Side-chain recognition between a minibinder and archease

The surface that the binder covered on archease from Thermodesulfobacteriota was largely helical, with a hydrophobic patch of leucine, isoleucine and phenylalanine side chains bordered by acidic residues and arginines. The binder was a three-helix protein of 74 residues.

Target sequence: MNRELYRYNFDSKVPIRDIEESLLLAVLAAESLHGRSLVRLDASFCLDSHKRSCVVDAATEVGRAIARIFTGFLTREFGEEAFQVERVGDGPVIGPELKATGAA

Starting binder sequence: QSAREALLENFERYVEKRAAAAAAAEKSGDGSNYGFGKTLASLFKSRKSRKRFKRRAEAFIDFLFEEREREREQ

This is the structural model for those sequences.
């Protein structure tokens, strides 16, 4: 399993309300594509208005859809200069689930 | 463009339905698992808010159509 997080930092000139609405639109669009139930199960994101930062989990198909839509719309609305985005935690996740039994 | 208008109308209706549900859930505090409860509930509270949302929704639908057209040409 790969962990893939997109971290956004927003220029002070971009209203927080606009960022919230852009992310909301991306999430609702993902619901239209994948169904509300799957988005509720798989989507993970956090917007911190005080830090002017956002993190979106892109390890799932739903999360990748949200990240792609959100990034593209932010670029269209505010330009590339209005935010910075980076991929964080790009590497394999070694989970505990692989030790299920070991017993023959 | 009539497909664009239909998508925009359907999307606006969906968002309005979600906003009504969020407004009802604000009293319980339970319906805002995404943290968007206030924002979602407020989109349709006034004529100004509706107008603002409609402009952003139109831009958003244009963006989605542009992305779809790019994919079709591949």
């Amino acid at each position: 399993m790969n962990r893939e997080l997109y971290r956004y930092n927003f220029d002070s000139k971009v209203p927080i309300r606009d960022i919230e609405e852009s992310l909301l639109l991306a999430v609702l669009a993902a619901e239209s594509l994948h169904g509300r139930s799957l988005v509720r199960l798989d989507a993970s994101f956090c917007l911190d208005s005080h830090k002017r930062s956002c993190v979106v989990d892109a390890a799932t198909e739903v999360g990748r859809a949200i990240a792609r839509i959100f990034t593209g719309f932010l670029t269209r609305e505010f330009g590339e200069e209005a935010f910075q985005v980076e991929r964080v935690g790009d590497g394999p996740v070694i989970g505990p689930e692989l030790k299920a039994t070991g017993a023959a | 463009q009539s497909a664009r208008e239909a998508l925009l109308e359907n999307f606006e209706r969906y968002v309005e339905k979600r906003a009504a549900a969020a407004a009802a859930a604000e009293k319980s505090g339970d319906g805002s698992n995404y943290g968007f409860g206030k924002t979602l509930a407020s989109l349709f509270k006034s004529r100004k808010s509706r107008k603002r949302f409609k402009r952003r929704a139109e831009a958003f639908i244009d963006f989605l159509f542009e992305e779809r057209e790019r994919e079709r040409e591949q």

All structures and outcomes described here were computed rather than measured, with each substitution judged from a model of the interface. At the outset, binder helices 1 and 3 lay against the hydrophobic patch, while helix 2 and the loop before it covered the area around target L24. Each step altered the parent, meaning the best design up to that point.

1. F36I, in the binder's loop, was predicted to be beneficial. The phenylalanine had rested against target L23, L24 and F45; isoleucine gave up L23, kept the others and reached V27 and L28. Binder F53 also came against target E21 and L24. A compact, branched side chain may have fitted among these nonpolar residues better than a flat ring. This design became the parent.

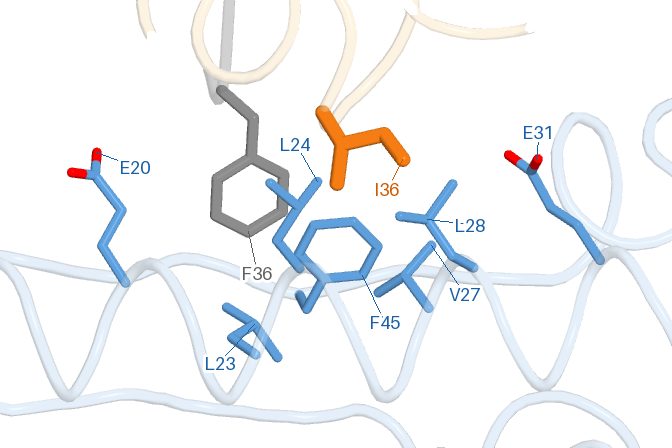
F36I beside target L23, L24, V27, L28 and F45, with the old side chain in gray, the new one in orange and target residues in blue. Only one of the repeated predictions is pictured each time, with dashes for its possible hydrogen bonds; the text goes by what most predictions agree on, which may be fewer bonds.

2. With I36Y at the same loop position, predicted affinity decreased. Tyrosine retained the contacts with target L24, V27, L28 and F45 and added a hydrogen bond to E31, although binder Y14 lost its packing against that glutamate. Both aromatic residues had now fared worse than isoleucine, suggesting that shape mattered more here than an added polar contact.

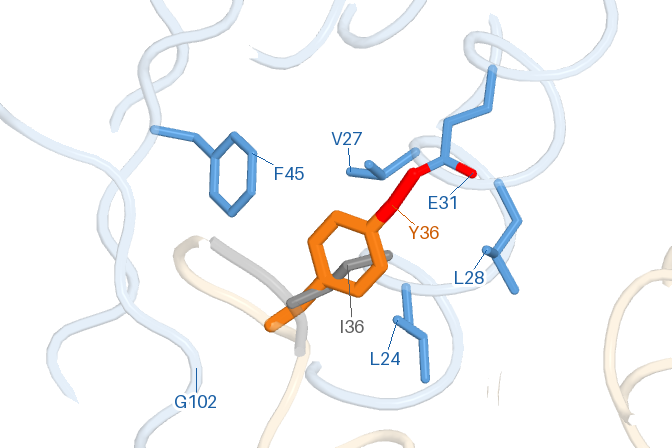
I36Y among target L24, V27, L28, E31 and F45.

3. R56K, in helix 3, was predicted to be deleterious. Like arginine, lysine lay against target D18, E21, L25 and F73 and formed a salt bridge with D18, but the bridge to E21 was lost. The broad guanidinium group of arginine was probably better able to span neighboring carboxylates than the compact ammonium group of lysine.

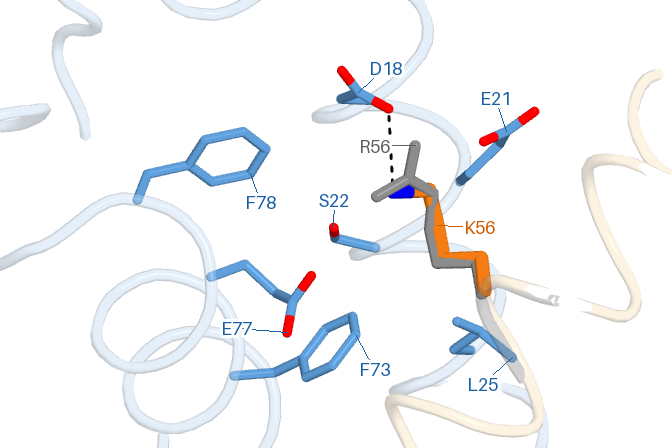
R56K with target D18, E21, L25 and F73.

4. The loop substitution G35L lowered predicted affinity. Glycine had only grazed target F45, whereas leucine settled against L23 and F45. Elsewhere, however, binder V15 and R18 lost contact with target L28, and binder Y34 with target R40. The local gain may have cost the loop a conformation that glycine allowed.

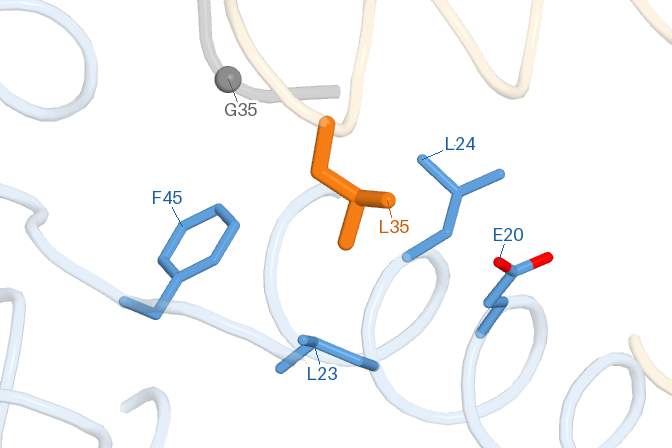
G35L near target L23, L24 and F45.

5. F11D, in helix 1, was predicted to be strongly deleterious. The phenylalanine had covered target L25 and L28, but aspartate found no stable partner. The binder shifted, and its Y14 lost a hydrogen bond to target E31. A short, charged side chain is costly to bury against leucines, and the loss of this hydrophobic anchor probably unsettled the helix.

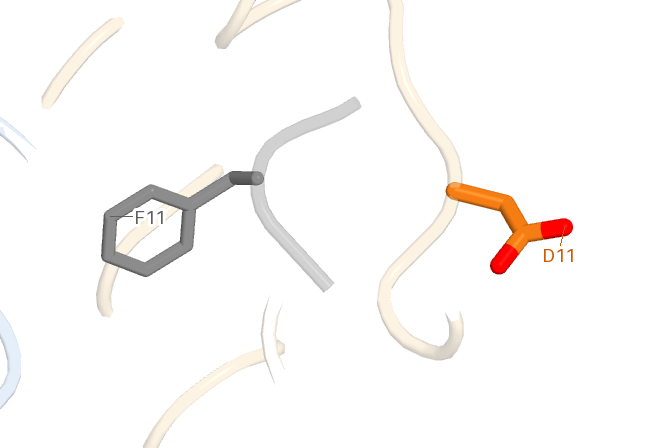
F11D, with the old binder superimposed on the new pose and no target residue near enough to be drawn.

6. Y34I, in the loop, left predicted affinity about the same. Tyrosine had made a hydrogen bond to target E31 and leaned on R40, while isoleucine merely brushed R40. Either those interactions contributed little, or a new contact between binder L43 and target E21 offset their loss. The parent kept Y34.

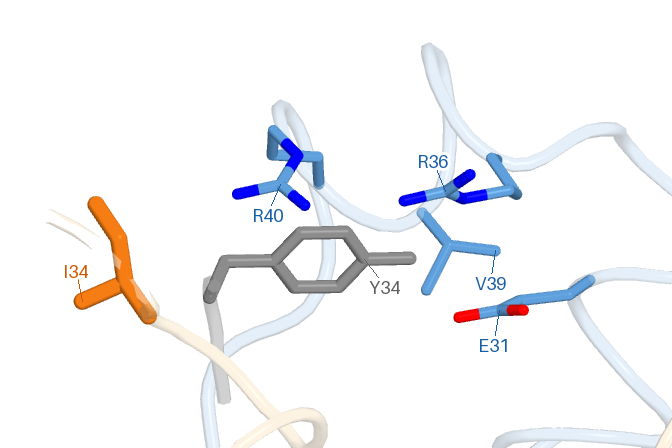
Y34I with target E31, R36, V39 and R40.

7. Predicted affinity fell with R18Y in helix 1. Arginine had lain against target L28, E31 and R36, forming a salt bridge with E31 despite the nearby positive charge of R36. Tyrosine instead met target L38 and L41, and the hydrogen bonds from binder Y14 and Y34 to target E31 disappeared. The polar network around that glutamate appeared to be worth more than relief from charge repulsion.

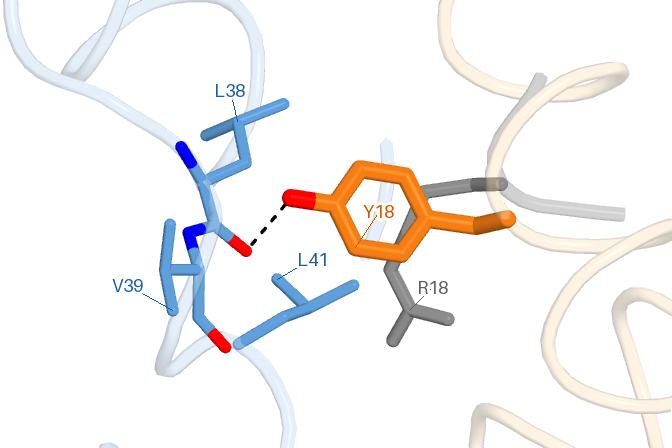
R18Y near target L38, V39 and L41, with the old binder superimposed on the new pose.

8. R56V, in helix 3, decreased predicted affinity. Valine touched target L25, F73 and E77 but could not replace the salt bridges to D18 and E21. The binder also moved, taking its F11 away from target L25 and L28. Together with the lysine result, this suggested that the site favored both the charge and the geometry of arginine.

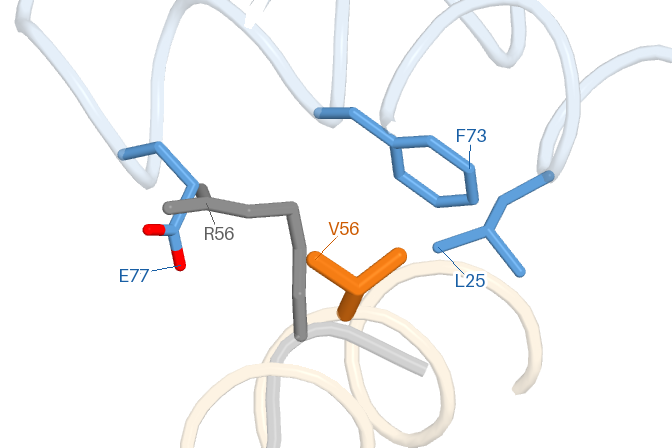
R56V with target L25, F73 and E77, the old binder being overlaid on the new pose.

9. In helix 2, L40Y was predicted to be deleterious. Either side chain contacted target L24, but with tyrosine the binder shifted and its V15 and R18 parted from target L28. The larger ring gained no new partner and may have been accommodated at the expense of helix 1.

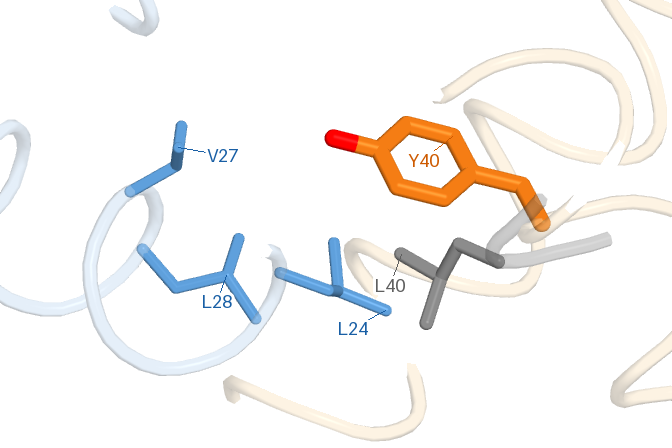
L40Y beside target L24, V27 and L28.

10. R18N, in helix 1, reduced predicted affinity. Asparagine made no lasting contact with the target, so the salt bridge to E31 and the packing against L28 were lost. Binder Y34 also let go of target E31 and R40. As with tyrosine, removing the positive charge near target R36 did not seem to repay the loss of arginine's interactions.

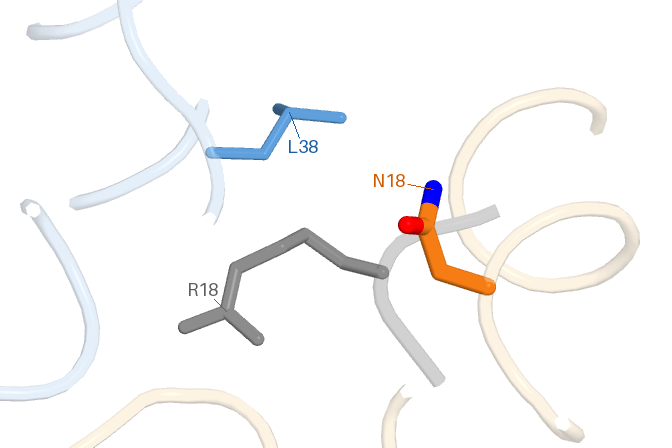
R18N near target L38, with the old binder superimposed on the new pose.

11. F11W, also in helix 1, was predicted to be deleterious. Tryptophan preserved the contacts with target L25 and L28 and added A29, while binder R18 lost its packing against target L28 and binder T39 against target E20. These mixed changes did not clearly explain the result, although phenylalanine may simply have been the better size.

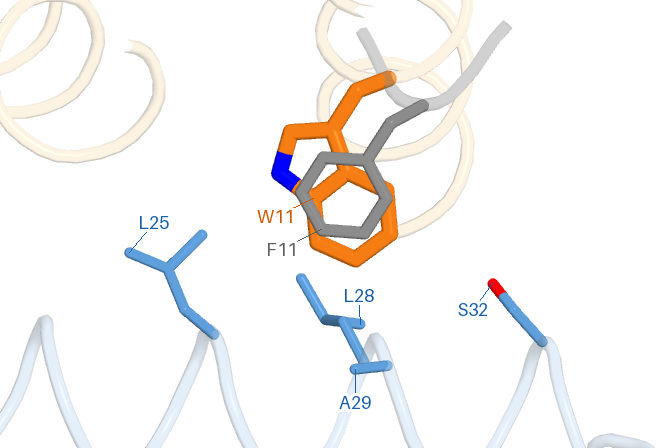
F11W with target L25, L28, A29 and S32.

12. With A59W in helix 3, predicted affinity increased. Alanine had touched target F73 and made a backbone hydrogen bond to R76; tryptophan spread across I69, G72, F73 and R76. Because glycine lacks a side chain, target G72 plausibly left a shallow hollow for the indole ring. The binder shifted as well, its F11 exchanging target L28 for A29 and its I36 leaving target V27. The F36I/A59W design became the parent.

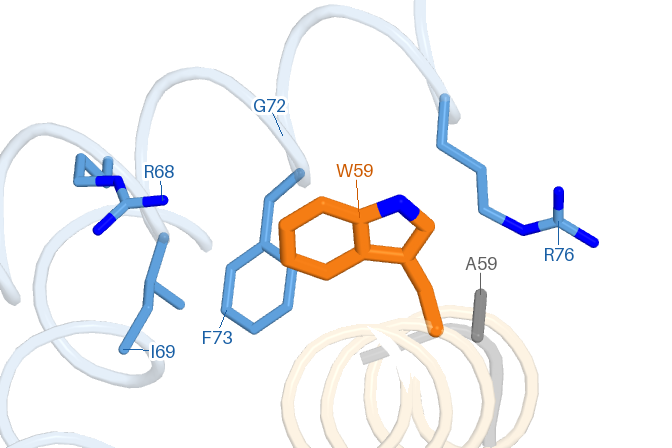
A59W with target I69, G72, F73 and R76, the old binder being overlaid on the new pose.

13. F63Y, a turn farther along helix 3, was predicted to be neutral. The ring remained against target I69 but no longer met R68. That arginine also lost its salt bridge with binder E67 and its proximity to the like-charged binder R70, so favorable and unfavorable changes may have roughly canceled. F63 was retained.

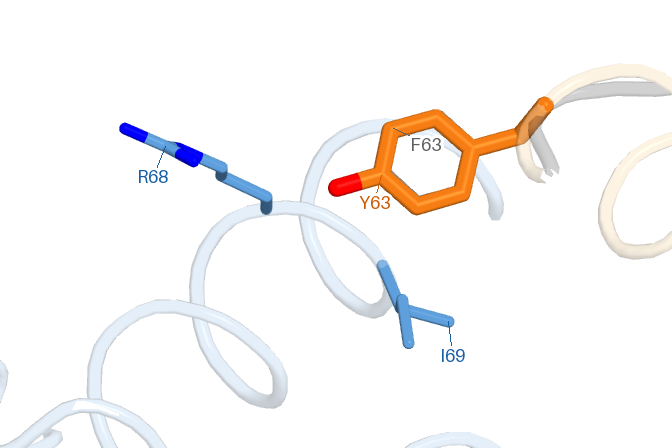
F63Y beside target R68 and I69.

14. W59Q, in helix 3, lowered predicted affinity. In place of the indole's broad contact with target I69, G72, F73 and R76, glutamine only skimmed F73 and R76. The binder moved, and several contact changes from step 12 were reversed. This supported the inference that a large nonpolar face at position 59 stabilized the parent's pose.

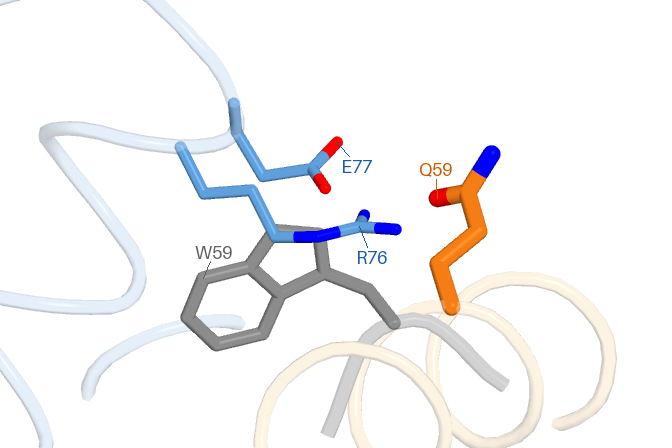
W59Q near target R76 and E77, with the old binder superimposed on the new pose.

15. R18K, in helix 1, was predicted to be deleterious. Lysine kept the salt bridge to target E31 and the contact with L28, but it no longer packed against target R36, though it stayed near that residue's charge. This small difference offered only a partial explanation, yet positive charge alone apparently did not reproduce what arginine supplied.

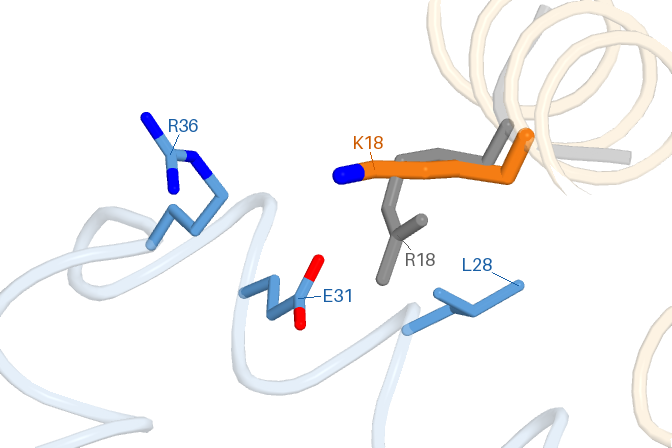
R18K with target L28, E31 and R36.

16. Predicted affinity decreased with L43V in helix 2. Valine still touched target E21, but salt bridges from binder R52 to target E77 and from binder R56 to target E21 were lost, as was the contact of binder F11 with target L25. Being shorter and less suited to a helix than leucine, valine may have disturbed the placement of these other side chains.

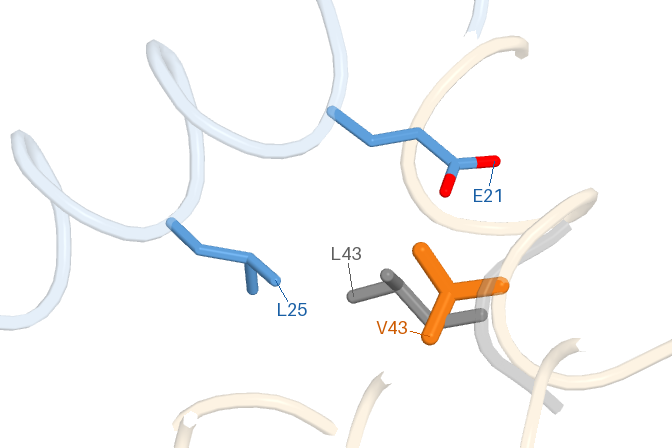
L43V beside target E21 and L25.

17. A21E, in helix 1, was predicted to be beneficial. Alanine had made no persistent contact, whereas the new glutamate formed a salt bridge with target R36, with no other contact changing. Since that arginine lay close to binder R18, the carboxylate may also have eased the repulsion between them while leaving R18 paired with target E31. The substitution was carried forward into the parent.

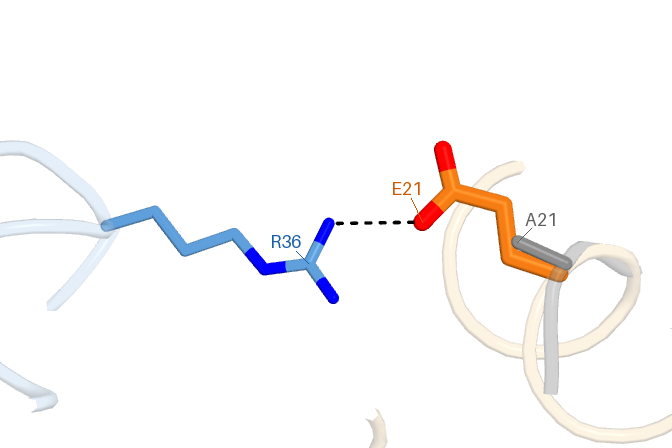
A21E with target R36.

18. E67Y, in helix 3, decreased predicted affinity. Glutamate had formed a salt bridge with target R68, and tyrosine established no steady contact in its place. Binder Y14 also lost its packing against target L28. This edge of the interface seemed better served by a complementary charge than by an aromatic ring.

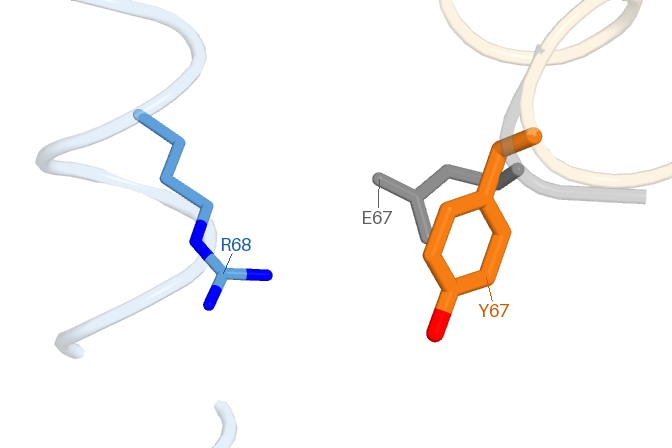
E67Y near target R68.

The best design overall was that of step 17, A21E/F36I/A59W. Its predicted affinity was far higher than that of the starting binder, and its interface was modeled with confidence.

Final binder sequence: QSAREALLENFERYVEKRAAEAAAAEKSGDGSNYGIGKTLASLFKSRKSRKRFKRRAEWFIDFLFEEREREREQ

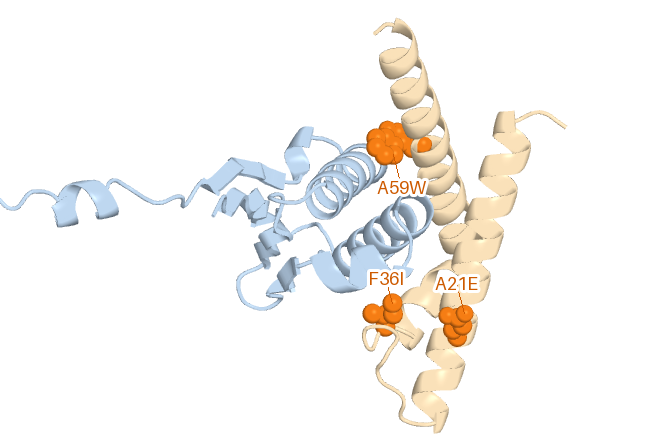
The whole final complex, with the target in pale blue, the binder in pale orange and the side chains of A21E/F36I/A59W as orange spheres.

For this target, the predictions favored a hydrophobic center with side chains matched to each site. Binder position 11 did best with phenylalanine beside target L25, position 36 with isoleucine against target L24, and position 59 with tryptophan over target I69, G72 and F73. Binder V15 and F60 also lay in this center but were never varied. Position 63 tolerated tyrosine, and position 34 tolerated isoleucine.

Around that center, the predictions favored complementary charges: arginine at binder position 18 for target E31, arginine at 56 for target E21 and E77, and glutamates at binder positions 21 and 67 for target R36 and R68, respectively. They disfavored replacing either arginine, even with lysine, and placing aspartate at 11 or glutamine at 59. They also disfavored the bulkier residues tried at 11, 35, 36 and 40, and the shorter valine at 43. Where like charges met, predicted affinity was better served by adding a nearby countercharge than by removing an arginine that already had a partner.